The target is a DUF3788 family protein from a Christensenellaceae bacterium.

Target sequence: MEKQLTDSAIYPDSSVIKQALGRHYEWYEKFMAGVSEKGLSAEWRYYNDSKSWLCKVVQKKKTVCWLSVWDTGLMLTFYFTEKTIEGINQLNI

Starting nanobody, numbered sequentially along the chain: QVQLQESGGGLVQAGGSLRLSCAVSGITFSDYAMYWYRQAPGKQRELVAIILPEDTTHYADSAKGRFTISRDNTKNTVYLQMDNLKPEDTAVYYCNADRGFPDYWGQGTQVTVSS

Co-folded model of the target and the binder:
């Protein structure tokens, strides 16, 4: 499993992400459509501690999850809390 | 290089107070959820408290009403204020920083509460 989007000089617009994900790009489009439909926002930034671009998905001021791109596909990560399961059920995912 | 350094542990009598600190470098601290865990000898590591980037907090039942987690993003530091300490709070306390993968751990600080 090899991390993608590792060049800080190349902003990950849709064409860059499509090239990195290949056949998995459809999943990214579907996910981002869901983000928009639920009124969430998404922001890509380059992070020196991960040496890659990461996408922060936000509801108002609260981080919902993070996206990272790998040669094997899209990885979605969440902060762990006892309320994480309750929050997932409320989002119907 | 990512570093998490706990401090503020020590020996205290029951009913006393301690303030733990965890100074963090090498990450974008404001994007990380910060956690305090503890581990007593012969026991599994257990969660004590959580503070999310937007300062939302969660506490284990054993800590509610006695412990307060807080953070200072200008100092890249998370704190655990521990009041009304009991002998059963004796453990090594660890801080943990998480934004998904990977997460980072400190080396721990010993808290010993004598009766």
């Amino acid at each position: 499993m090899e991390k993608q989007l590792t060049d800080s000089a190349i902003y990950p617009d849709s064409s860059v992400i499509k090239q990195a994900l290949g056949r998995h790009y459809e999943w990214y489009e579907k996910f981002m459509a869901g983000v928009s439909e639920k009124g969430l926002s998404a922001e890509w930034r380059y992070y020196n501690d991960s040496k890659s671009w990461l996408c922060k998905v936000v509801q108002k001021k609260k981080t919902v999850c993070w996206l990272s791109v790998w040669d094997t596909g899209l990885m979605l990560t969440f902060y762990f809390t006892e309320k994480t399961i309750e929050g997932i059920n409320q989002l119907n995912i | 290089q990512v570093q998490l350094q706990e401090s503020g542990g020590g020996l205290v009598q029951a009913g006393g107070s301690l303030r733990l600190s965890c100074a963090v470098s090498g990450i974008t601290f404001s994007d990380y959820a910060m956690y305090w865990y503890r581990q007593a000898p012969g026991k599994q590591r257990e969660l004590v408290a959580i503070i999310l980037p937007e300062d939302t907090t969660h506490y284990a039942d054993s800590a509610k009403g006695r412990f307060t987690i807080s953070r200072d993003n200008t100092k890249n530091t998370v704190y655990l204020q521990m009041d009304n300490l009991k002998p059963e709070d004796t453990a090594v306390y660890y801080c943990n920083a998480d934004r998904g993968f990977p997460d980072y751990w400190g080396q721990g600080t010993q808290v010993t509460v004598s009766s």

Every structure and every effect on binding here is computed, not measured, and reflects how a predictive model judges the interface.

## Trial 1: D31F

The binder's D31, in CDR1, forms a salt bridge with target K56, rests against W66 and makes a backbone hydrogen bond to Y79. From the prediction, it would seem that D31F leaves affinity far lower. The model finds no dependable pose, probably because phenylalanine cannot pair with the lysine's charge. The starting design remains the reference, the best so far, on which each swap is made.

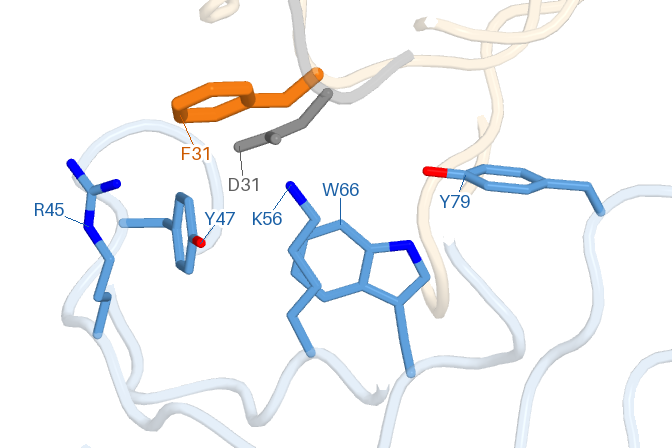
D31F near target K56, W66 and Y79, with the old side chain gray, the new one orange and target residues blue. Only one of the repeated predictions is pictured each time, with dashes for its possible hydrogen bonds; some don't hold up in repeat predictions, and the text doesn't count them.

## Trial 2: D98Y

D98, in the binder's CDR3, only grazes target Y79. D98Y is expected to leave binding about as is. The new ring does lie against Y79, but this extra contact apparently adds little, and the swap is not kept.

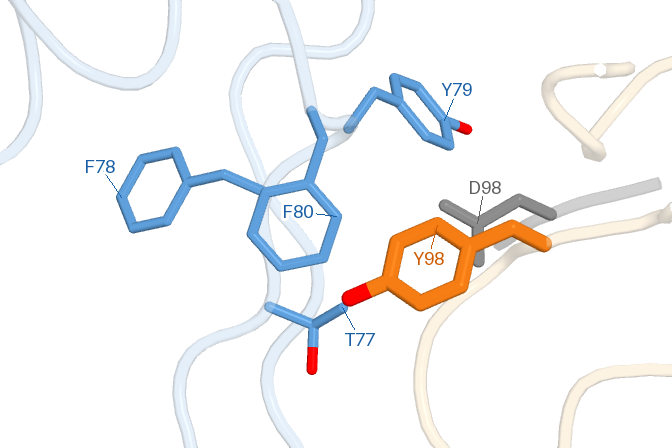
D98Y beside target T77, F78, Y79 and F80.

## Trial 3: Y104L

The binder's Y104, also in CDR3, has a marginal contact with target D49. Basically, Y104L pushes predicted binding nowhere. Leucine makes no lasting contact, while binder I27 and R99 stop packing against target D49 and Y47, respectively. Those contacts seem dispensable in this pose. The reference stands.

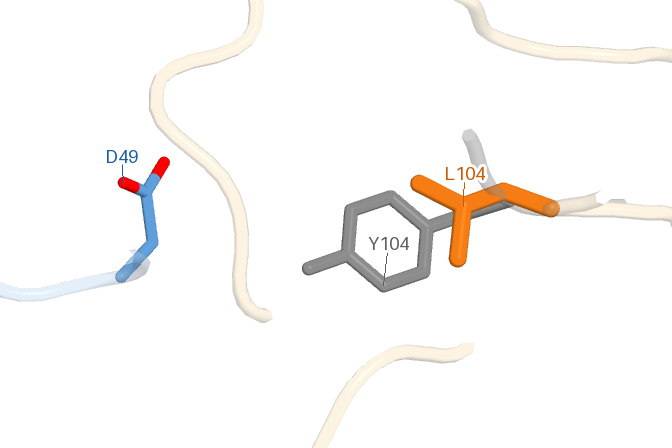
Y104L with target D49.

## Trial 4: I50E

I50, in the binder's CDR2, sits against target T81. Grafting I50E onto the reference greatly loosens its predicted grip. No reliable pose emerges, and the swap is dropped. A carboxylate is costly to shield from water, so it may be a poor fit where a hydrophobic side chain meets the target.

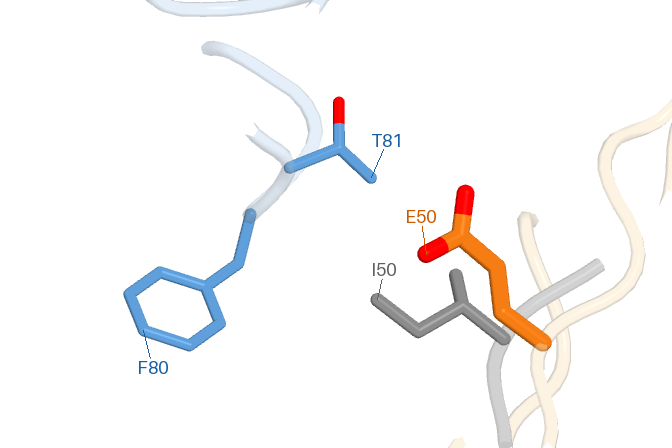
I50E near target F80 and T81.

## Trial 5: D31I

This swap puts a branched aliphatic residue in place of the binder aspartate that contacts target K56, W66 and Y79. Should D31I be adopted, the target is predicted to be held far more weakly. The complex cannot be placed with confidence. With two differently shaped hydrophobes faring alike, the loss of the acid is the likely cause. D31 stays.

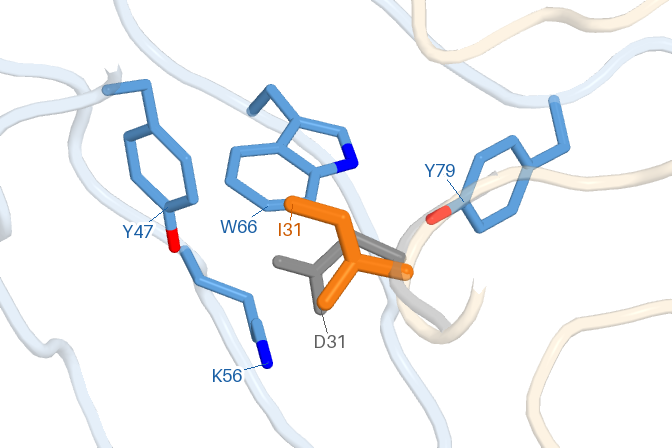
D31I laid onto the earlier design's pose, with target Y47, K56, W66 and Y79.

## Trial 6: E54V

The binder's E54, in CDR2, lies against target K62. It would seem that E54V leaves predicted affinity lower. The pose becomes uncertain, and the swap is set aside. Although E54 forms no salt bridge here, its charge may suit the lysine-rich surface around target K62 in a way valine cannot.

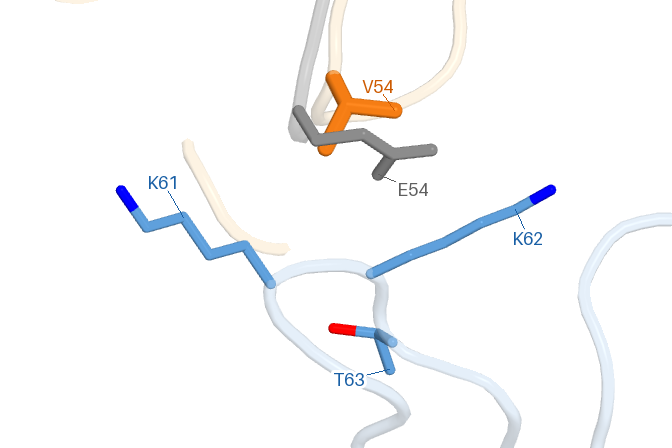
E54V near target K61, K62 and T63.

## Trial 7: E54D

Here the same binder glutamate, lying against target K62, is shortened by one carbon. E54D is expected to leave binding essentially unchanged. The aspartate forms a salt bridge with K62. Set beside the valine result, this suggests that charge matters more than length at this position. The reference keeps E54.

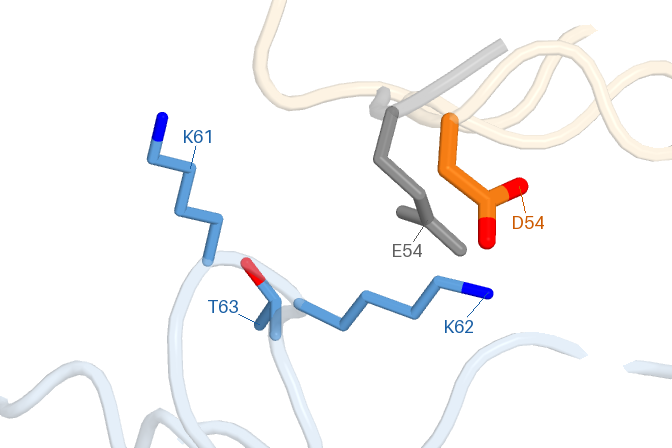
E54D near target K61, K62 and T63.

## Trial 8: P53L

P53, in the binder's CDR2, rests on target Y79. Basically, P53L pushes predicted binding steeply downward. The model settles on no trustworthy pose. Proline is compact and restricts the backbone, so leucine may either crowd the site or relax the loop's shape. The swap is discarded.

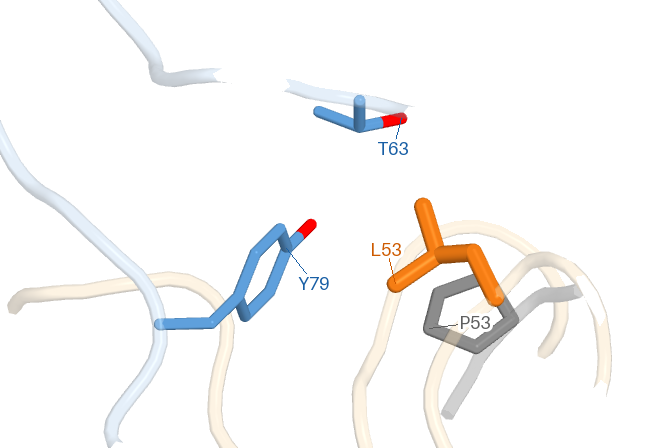
P53L beside target T63 and Y79.

## Trial 9: L52T

The binder's L52, in CDR2, contacts target Y79 and T81. Grafting L52T onto the reference loosens its modelled grip. Threonine keeps Y79 but loses T81, and the changes spread: binder D31 loses target K56 and W66, and binder Y35 loses its hydrogen bond to the target's F80 backbone.

Binder Y32, I50 and E54 gain contacts with target D49, F80 and T63, respectively, but these apparently do not compensate. Leucine's larger nonpolar surface may help seat the binder, and it is retained.

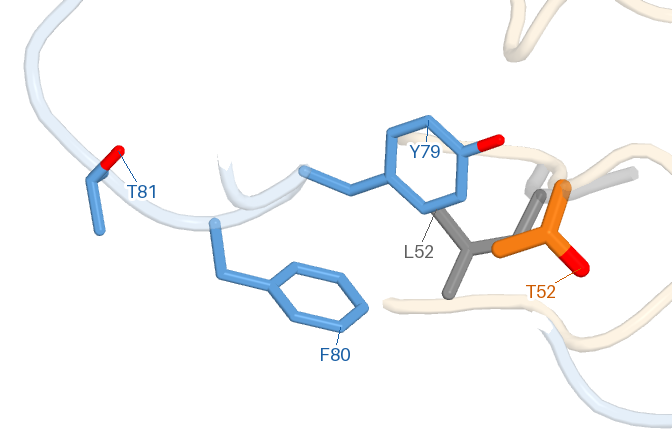
L52T with target Y79, F80 and T81.

## Trial 10: Y35W

Y35, in the binder's CDR1, leans on target F80 and hydrogen-bonds to its backbone. Should Y35W be adopted, the target is expected to be held more weakly. No clear pose results. Tryptophan is bulkier and lacks the hydroxyl, and either difference could be responsible. Y35 remains.

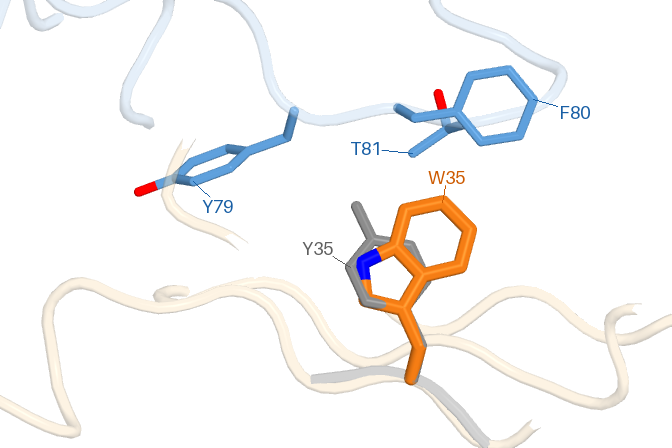
Y35W laid onto the earlier design's pose, with target Y79, F80 and T81.

## Trial 11: H58R

The binder's H58, in CDR2, touches target T81. It would seem that H58R leaves computed affinity about where it was. Arginine reaches target E82 instead, packing against it and forming a salt bridge. Such a pair may gain little if it stays exposed to water. The swap is not taken up.

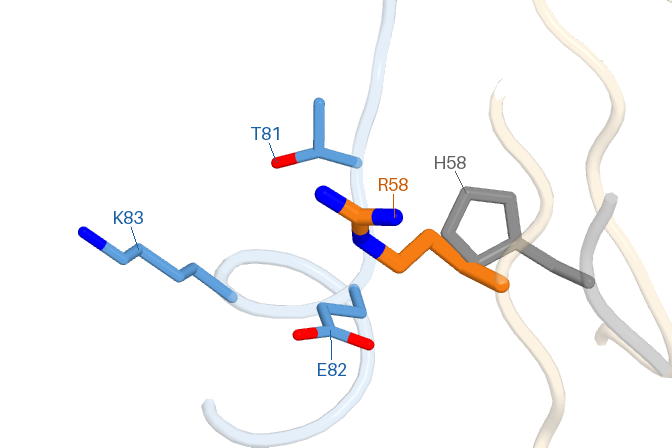
H58R near target T81, E82 and K83.

## Trial 12: I27V

I27, in the binder's CDR1, packs against target D49. I27V is expected to make no real difference to binding. Valine holds the same contact, while binder T28 loses its backbone hydrogen bond to D49 and binder H58 picks up target E82. Isoleucine's extra carbon appears unimportant, and the reference is unchanged.

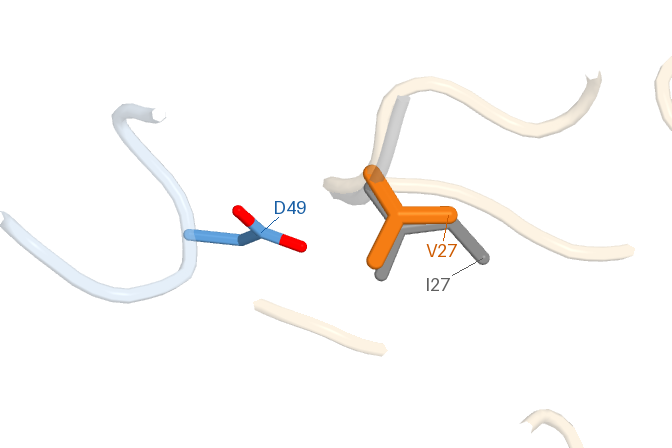
I27V beside target D49.

## Trial 13: D55G

D55, in the binder's CDR2, has no consistent contact with the target. Basically, D55G moves predicted binding neither up nor down. Glycine makes no stable contact either, which fits a position outside the interface. The swap is not carried forward.

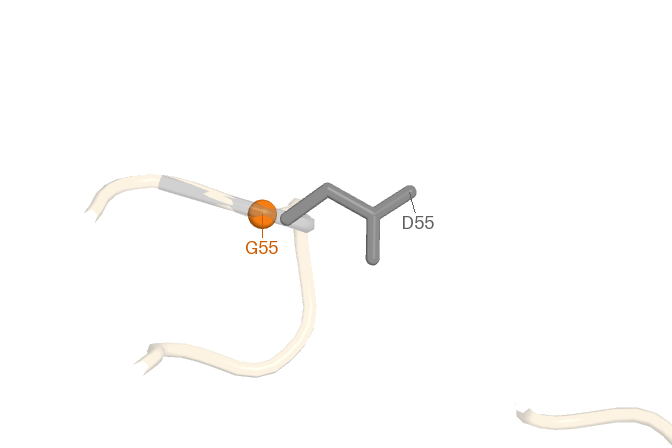
D55G, with no target residue close enough to be drawn.

## Trial 14: G26R

The binder's G26, in CDR1, just brushes target D49. Grafting G26R onto the reference leaves its predicted grip much the same. Arginine also only skims D49 and forms no salt bridge, so an opposite charge nearby does not seem to be enough. G26 stays.

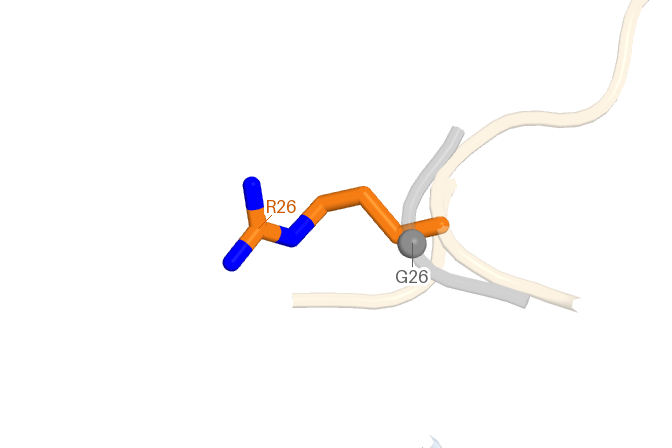
G26R with target D49.

## Trial 15: P53I

The binder proline resting on target Y79 now becomes isoleucine. Should P53I be adopted, the model expects the target to be held far more weakly. As with leucine, there is no convincing pose. Both swaps preserve hydrophobicity, which points to proline's small size or rigid backbone as the useful feature. The reference keeps P53.

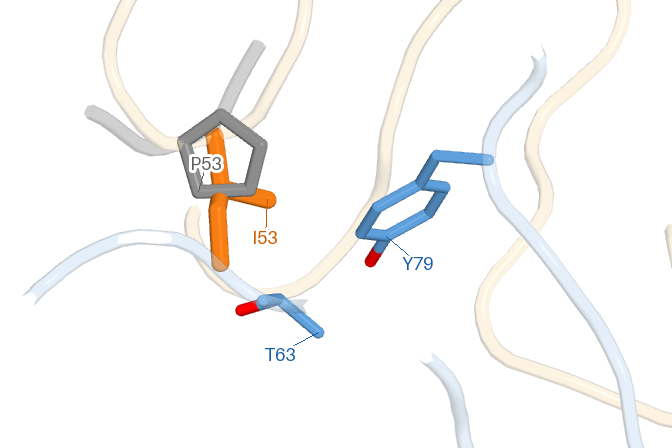
P53I beside target T63 and Y79.

## Trial 16: T28A

T28, in the binder's CDR1, hydrogen-bonds to target D49 through its backbone. It would seem that T28A leaves modelled affinity roughly where it was. Alanine makes the same bond, as one would expect of a main-chain interaction. The swap is not kept.

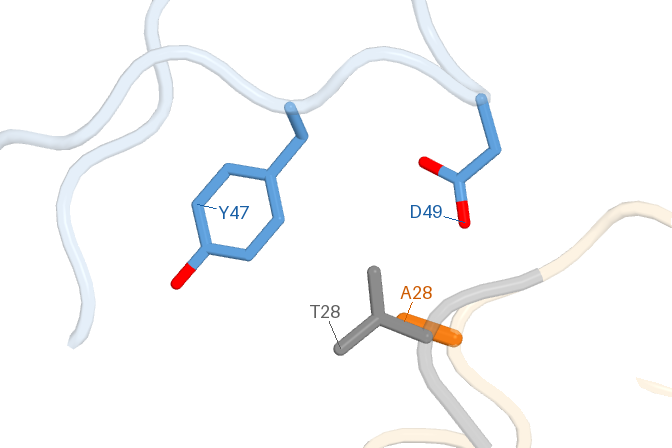
T28A near target Y47 and D49.

## Trial 17: A33F

The binder's A33, in CDR1, touches target Y79 with its methyl group. A33F is expected to improve binding greatly, and it becomes the new reference. The ring packs against target T63, V64, W66, T77, F78 and Y79, mostly strand residues. It probably fills a largely nonpolar patch that alanine leaves uncovered.

The pose also shifts. Binder Y35 now packs against target Y79 and hydrogen-bonds to its backbone, and framework Y37 reaches the target's helical K83. Binder I27 stops packing against target D49, and D31 gives up its bonds to target K56 and Y79. The new packing appears to outweigh even the salt bridge that looked so important in the starting pose.

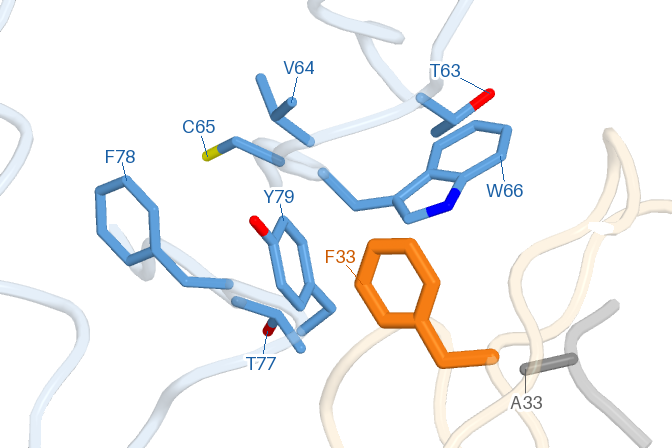
A33F among target T63, V64, C65, W66, T77, F78 and Y79.

## Trial 18: I27T

In the shifted pose, the binder's I27 makes only glancing contact with target D49. Basically, I27T pushes predicted binding upward, and it joins A33F in the reference. Threonine packs against D49 and hydrogen-bonds to it. Binder D31 gains a salt bridge with target R45 and both packs against and hydrogen-bonds to Y47, while leaving W66. Binder T28 loses its hydrogen bonds to target D49.

A hydroxyl plausibly suits the target's carboxylate better than a hydrocarbon does. Valine, similar in shape, gave no predicted gain, although it was tried before the pose shifted.

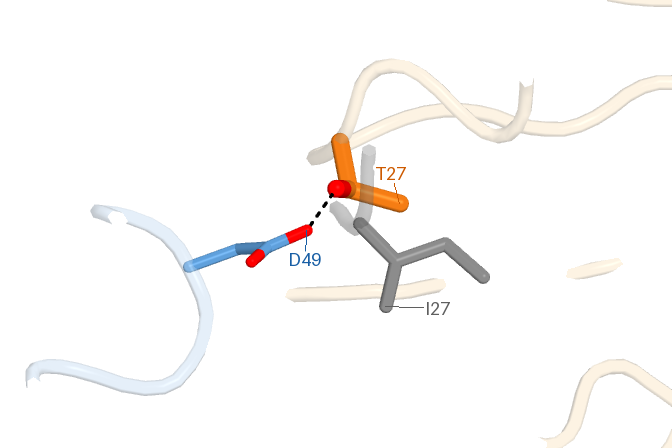
I27T beside target D49.

## Trial 19: E54W

The binder's E54 now forms a salt bridge with target K56, packs along K61, K62 and T63, and hydrogen-bonds to T63, including its backbone. Grafting E54W onto the reference severely loosens its predicted grip. The model loses confidence in the pose. Like valine, tryptophan removes the acid from among the target's lysines, and its bulk may add to the cost. E54 is retained.

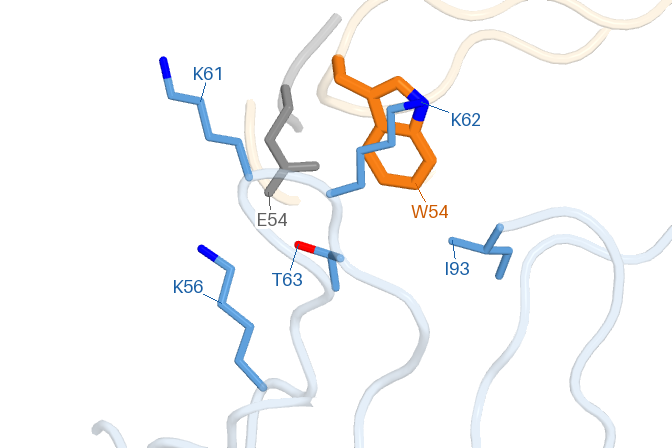
E54W near target K56, K61, K62, T63 and I93.

## What the predictions favor

The best design carries A33F and I27T. It has a confidently modelled interface and is predicted to bind far better than the start.

Final sequence: QVQLQESGGGLVQAGGSLRLSCAVSGTTFSDYFMYWYRQAPGKQRELVAIILPEDTTHYADSAKGRFTISRDNTKNTVYLQMDNLKPEDTAVYYCNADRGFPDYWGQGTQVTVSS

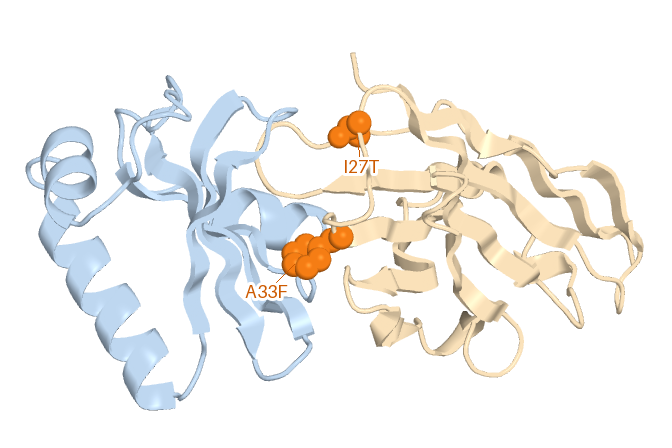
The final complex, with the target pale blue, the binder pale orange and the side chains that differ from the start as orange spheres.

The predictions favor an aromatic ring at binder position 33, set against the target surface around T63, W66, T77, F78 and Y79. Around it, they favor keeping the nonpolar L52, the compact P53 and the hydrogen-bonding Y35, although these were varied only in the starting pose.

The polar sites call for matching partners. In the final model, binder D31 pairs with target R45 and K56, and binder E54 with K56, so both positions are best kept acidic. Target D49 takes hydrogen bonds from binder T27 and Y32 and a salt bridge from R99, with a small hydroxyl-bearing residue favored at 27. Target K83 pairs with binder D98 and D103, and binder F101 covers target W70 and M75, but no trial tests these contacts.

The swaps to avoid are hydrophobes at binder positions 31 and 54, larger aliphatics at 53, an acid at 50, threonine at 52 and tryptophan at 35. Those tried at 26, 28, 55, 58, 98 and 104 leave predicted binding about level in the starting pose, even when they add a contact.